# Shaping a minibinder against a STAS/SEC14 domain-containing protein

The target is a STAS/SEC14 domain-containing protein from Alteromonadales, possibly a single domain of it. Its binding site is mostly helical, with contributions from loops, and mixes hydrophobic and polar side chains.

Target sequence: MKQHGSYQLELRDRTIIVRFTAAWNRETAESMCRDFLELAQTLAAKPWACLVDLRDWGLGGPEVMEPIFEVNHWCAANNQQFEAVVCSKQLQQFFIQQLHTALPNTESRFFETEAEALDWLNDKGFC

The starting binder has 63 residues and three helices: MSSSLSSLALLFRYLRALFAFVLEKHDELDDLDDDEKFKKIKKSKKFKKKLKEFKKMQKKVDQ

All structures and outcomes here come from comparing computer predictions, with nothing measured. Each candidate is made from, and judged against, the best design so far, called the parent sequence. Changes always refer to binder residues.

## 1. D35E

True or false: would D35E boost predicted affinity for the target?

False; it stays about level, and the change is not kept. At this helix 2 position, aspartate and glutamate both rest against target Q90 and hydrogen-bond to its backbone, so the extra length seems to add nothing.

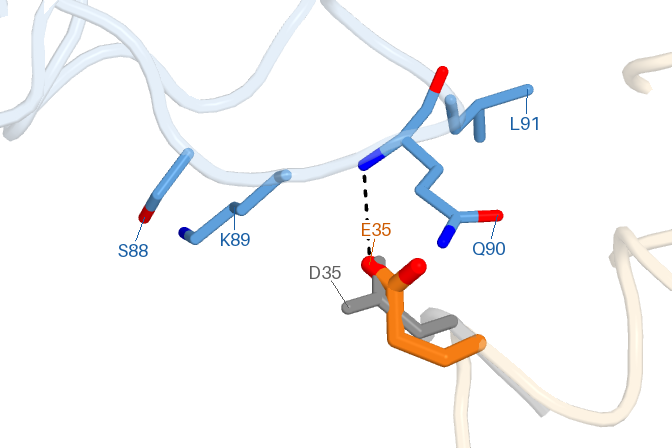
D35E beside target K89, Q90 and L91, with the old side chain gray, the new one orange and target residues blue. The close-ups each come from a single predicted structure, whose polar contacts are dashed; the description keeps to bonds found in a majority of the models.

## 2. V22I/L51K

Would the V22I/L51K candidate be expected to bind less well than the parent sequence?

Yes, less well, so it is dropped. Binder position 22 in helix 1 switches from target F95 to F94, while position 51 in helix 3 stays against F94. Binder L15 gains target M65, and binder L8 loses target H73. A charged lysine may suit the aromatic F94 poorly, but neither change is tested alone.

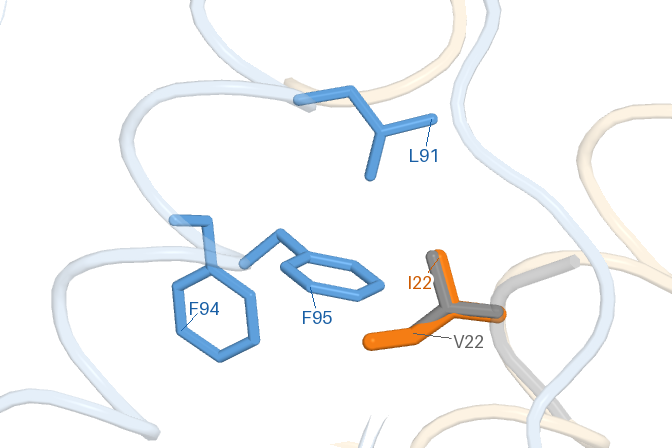
V22I near target L91, F94 and F95.

## 3. F12W/L51Y

Does F12W/L51Y help or hurt modelled binding?

It helps greatly, and this candidate becomes the parent sequence. In helix 1, tryptophan keeps the phenylalanine's contacts with target E66 and F69 but trades E70 for M65. In helix 3, tyrosine meets target F94 as leucine did. Binder L8, L15 and F19 gain target F69, Q98 and L99, respectively.

There are losses too: binder R16's salt bridge to target E66, binder K55's hydrogen bond to target Q98, and binder F19's contact with target P62. Broader hydrophobic packing plausibly outweighs these, though the credit belongs to the pair.

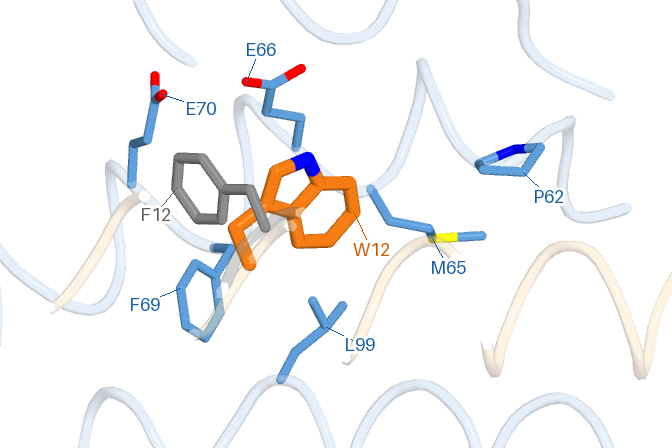
F12W among target M65, E66, F69 and E70.

## 4. K39E

Does K39E improve predicted binding?

No, it is roughly neutral and is left behind. Either side chain at this helix 2 position only grazes target Q90, which may be why reversing the charge matters little.

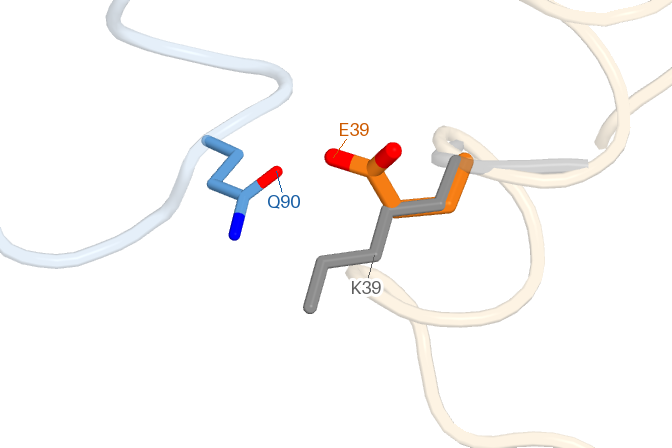
K39E near target Q90.

## 5. F19S/D35E

In which bin do the predictions put F19S/D35E: stronger binder, weaker binder or no change?

Weaker binder, by a wide margin, so the parent sequence stands. Binder F19 in helix 1 normally nestles among target M65, F95, Q98 and L99, whereas this candidate cannot be placed reliably on the target. Since D35E was neutral in the starting design, the likelier cause is replacing a large hydrophobic ring with small, polar serine.

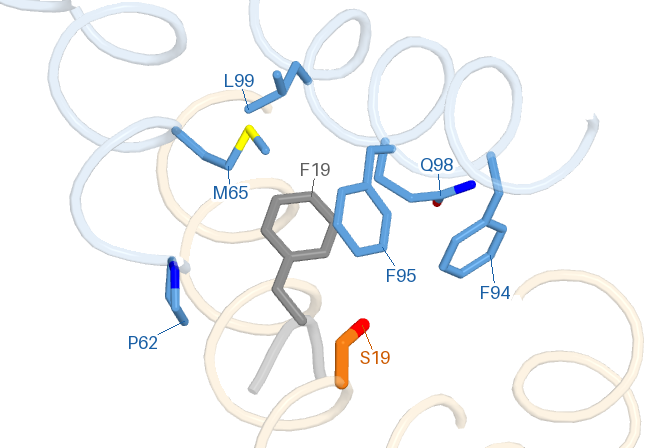
F19S overlaid on the parent's pose, with target M65, F95, Q98 and L99.

## 6. Y51F

Does the Y51F candidate bind less well than the parent sequence in the model?

No, about as well, and tyrosine stays. Both rings lie against target F94, suggesting that the hydroxyl is dispensable.

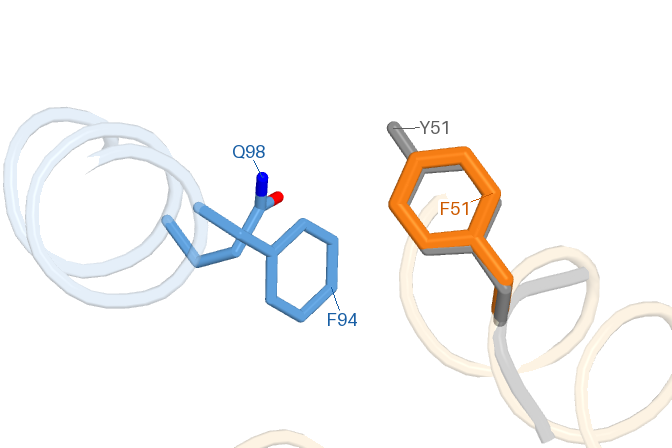
Y51F beside target F94 and Q98.

## 7. Y51F/F54L

Is it true or false that Y51F/F54L would raise computed affinity?

False; it holds roughly steady, and neither change is kept. Binder position 51 still meets target F94. Nearby in helix 3, leucine gives up the contact F54 made with target T101 and only brushes Q98, while binder K55 regains its hydrogen bond to Q98. These shifts may offset each other or simply be minor.

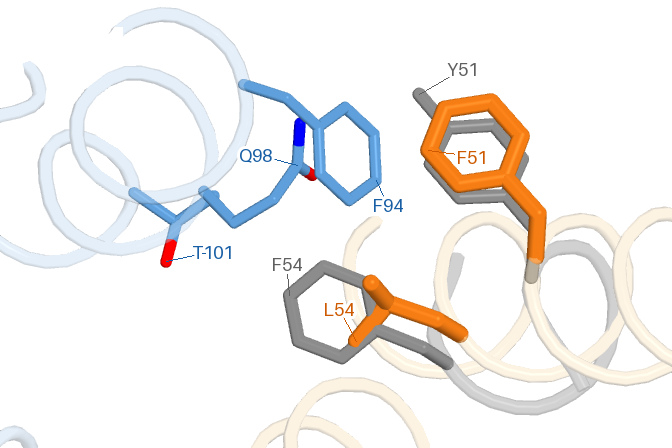
Y51F/F54L with target F94, Q98 and T101.

## 8. L8Y/F19H

Would L8Y/F19H be predicted to bind less well than the parent sequence?

Yes, far less well, and it is discarded. Tyrosine at position 8 in helix 1 retains target F69 and H73. Histidine at 19 keeps target M65 and F95 but leaves Q98 and L99 for G61 and P62, hydrogen-bonding to the backbone of G60. Binder L23 loses target P62, while binder L15 and F54 gain target L99 and Q98, respectively.

Placing polar histidine in a hydrophobic patch may cost more than the hydrogen bond returns, although the bulkier tyrosine could share the blame.

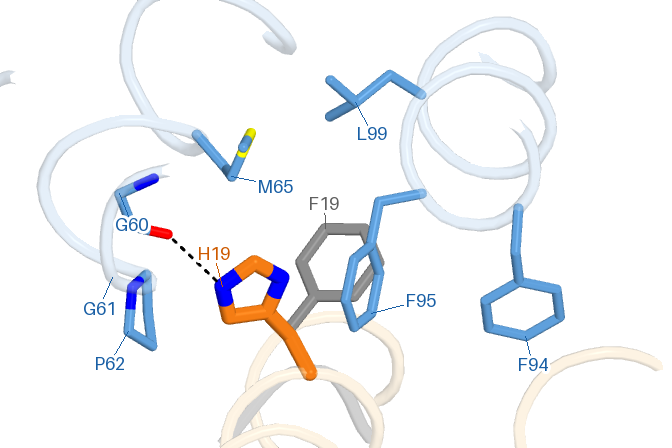
F19H with target G60, G61, P62, M65 and F95.

## 9. H26Y

Does H26Y help or hurt expected binding?

Neither, so histidine remains. Both rings at this helix 1 position lean on target L91, and tyrosine finds no new partner.

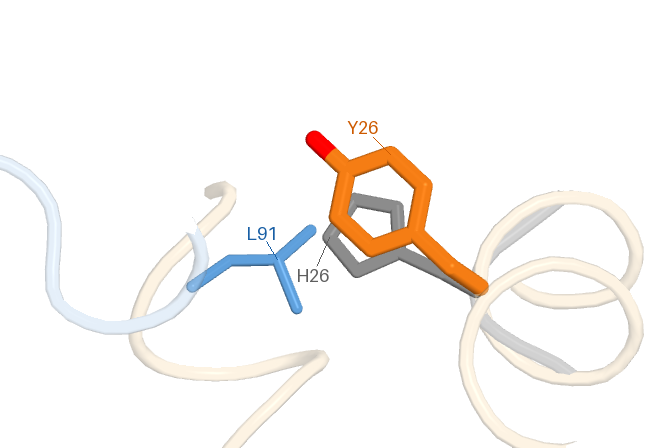
H26Y beside target L91.

## 10. L15F/F54N

Does L15F/F54N improve modelled binding?

No, it makes little difference and is not carried forward. Phenylalanine at 15 in helix 1 touches target F69 and Q98 as leucine did, while asparagine at 54 loses target T101 and only skims Q98. Binder W12 and K55 gain hydrogen bonds to target E66 and Q98, respectively, and binder A20 reaches target P62, but binder L8 loses target F69. The exchanges appear to balance.

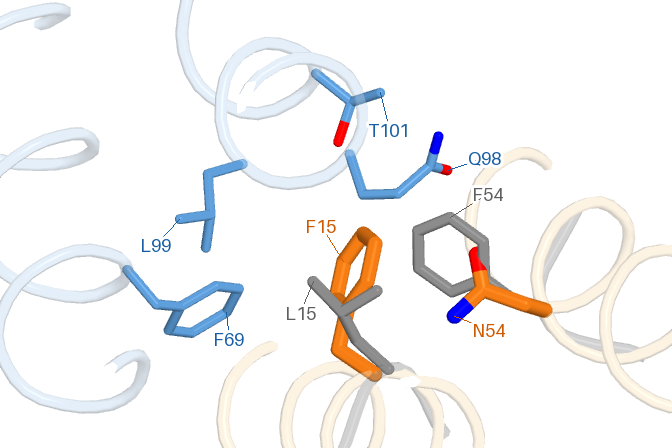
L15F/F54N with target F69, Q98, L99 and T101.

## 11. M1A/L15P

Is M1A/L15P predicted to give a stronger binder, a weaker binder or no change?

A much weaker binder, which is set aside. No trustworthy bound arrangement emerges. In the parent sequence, M1 lies in a loop without lasting target contact, whereas L15 sits against target F69 and Q98. Proline lacks the backbone hydrogen that a helix uses for bonding, so disruption of helix 1 is the likely cause, though it is not isolated.

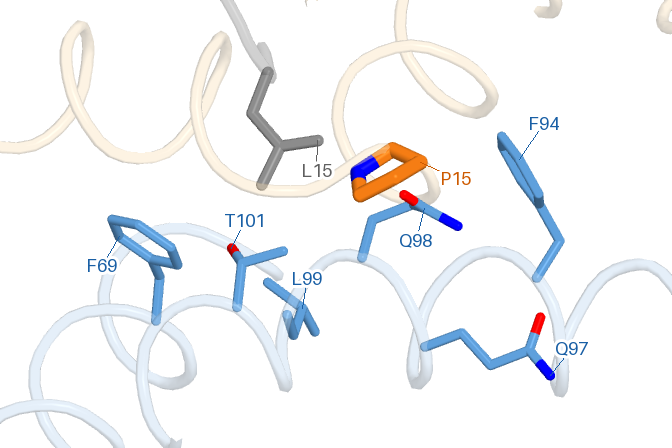
L15P overlaid on the parent's pose, with target F69, Q98 and L99.

## 12. K39A

Does the K39A candidate bind less well than the parent sequence, as computed?

No, about equally well, and lysine stays. Alanine loses the glancing contact with target Q90. Together with K39E, this suggests that the position contributes little.

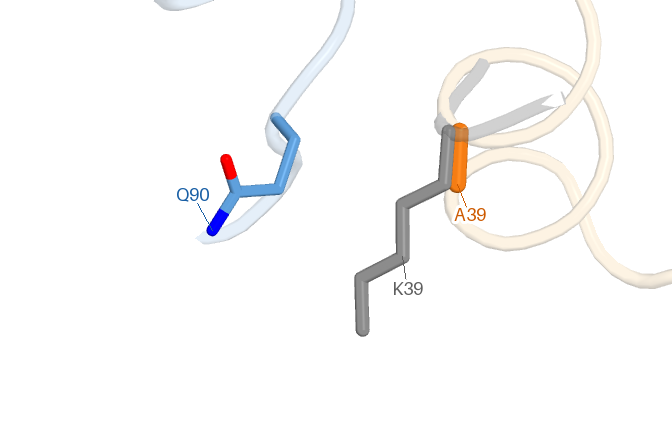
K39A near target Q90.

## 13. F19M

True or false: would F19M increase predicted affinity?

False; it is about the same, so phenylalanine is retained. Methionine holds target M65 and F95 but releases L99 and Q98, which binder L15 and F54 pick up, respectively. Binder K55 also hydrogen-bonds to Q98. Set beside the serine and histidine candidates, this suggests that hydrophobic bulk matters more here than a ring.

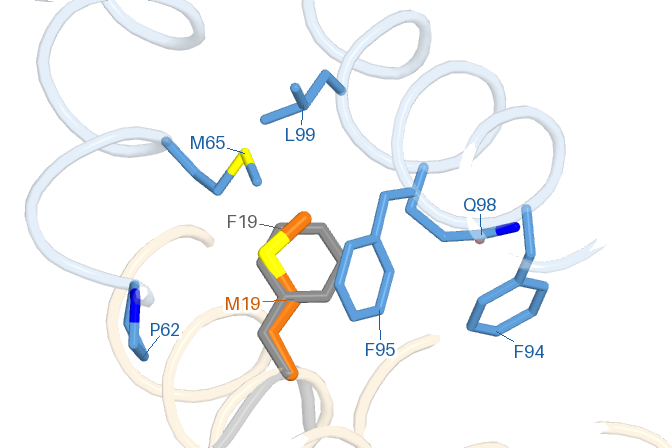
F19M among target M65, F95, Q98 and L99.

## 14. S3L

Would the S3L candidate be expected to bind less well than the parent sequence?

No, it is predicted to bind better and becomes the new parent sequence. Serine in the binder's N-terminal loop had no consistent partner. With leucine there, the backbone hydrogen-bonds to target H73, and binder S2 settles against target A77. Because the new bond uses the backbone, leucine may act by favoring a suitable loop shape.

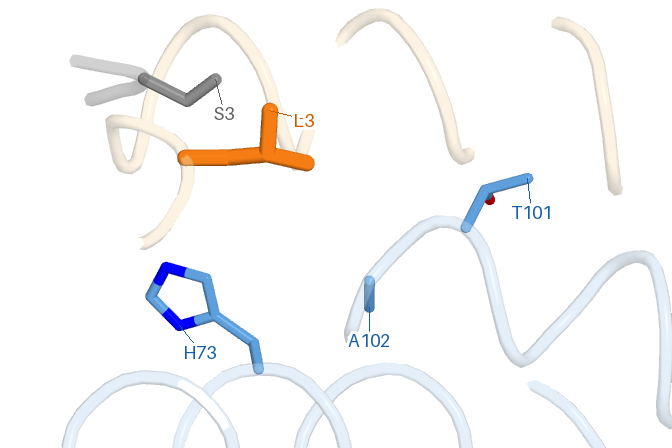
S3L with target H73, T101 and A102.

## 15. L5E

Does L5E help or hurt computed binding?

Neither, and it is not adopted. Leucine and glutamate at this helix 1 position both scarcely reach target H73, so the charge probably sits too far out to matter.

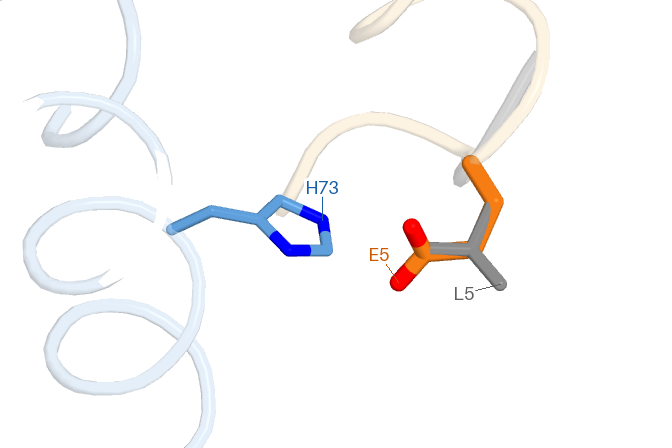
L5E near target H73.

## 16. F38Q

Does F38Q improve predicted binding?

No, it makes it far worse, and phenylalanine stays. From helix 2, F38 covers target Q90, L91 and F94; glutamine keeps Q90 and L91 but misses F94. Binder Y51 also loses F94, binder D35 loses its hydrogen bond to Q90, and binder S2 leaves target A77.

New contacts from binder L8, W12 and V22 to target E70, E66 and F94, respectively, do not compensate. The ring seems to organize the hydrophobic cluster around target F94.

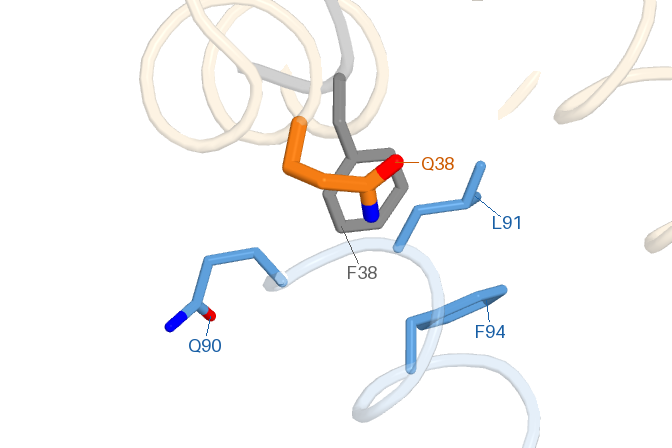
F38Q beside target Q90, L91 and F94.

## The resulting design and its lessons

The best design overall carries S3L/F12W/L51Y and is predicted to bind far better than the start, with a confidently modelled interface.

Final sequence: MSLSLSSLALLWRYLRALFAFVLEKHDELDDLDDDEKFKKIKKSKKFKKKYKEFKKMQKKVDQ

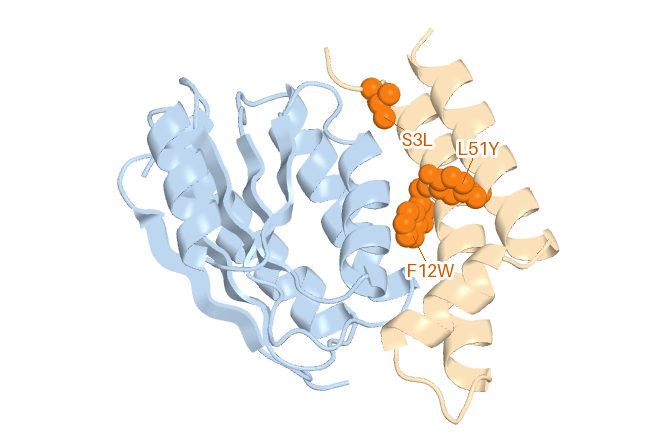
The final complex, with the target pale blue, the binder pale orange and the side chains changed by S3L/F12W/L51Y as orange spheres.

The predictions favor a hydrophobic face on binder helix 1, with L8, L11, W12 and L15 around target F69, and F19, V22 and L23 against target F95. Binder position 19 appears to need a large nonpolar side chain, with phenylalanine or methionine both serving. Target F94 gathers binder L18, F38, F47 and Y51. Phenylalanine is favored at 38, and tryptophan at 12 together with an aromatic at 51, either tyrosine or phenylalanine.

At the edges, the models favor leucine at binder position 3, whose backbone bonds to target H73, and accept either acidic residue at 35 against target Q90. Binder positions 5, 26, 39 and 54 tolerate the replacements tried. The predictions argue against glutamine at 38 and, less directly because these came in pairs, against polar residues at 19, proline at 15 and the V22I/L51K combination.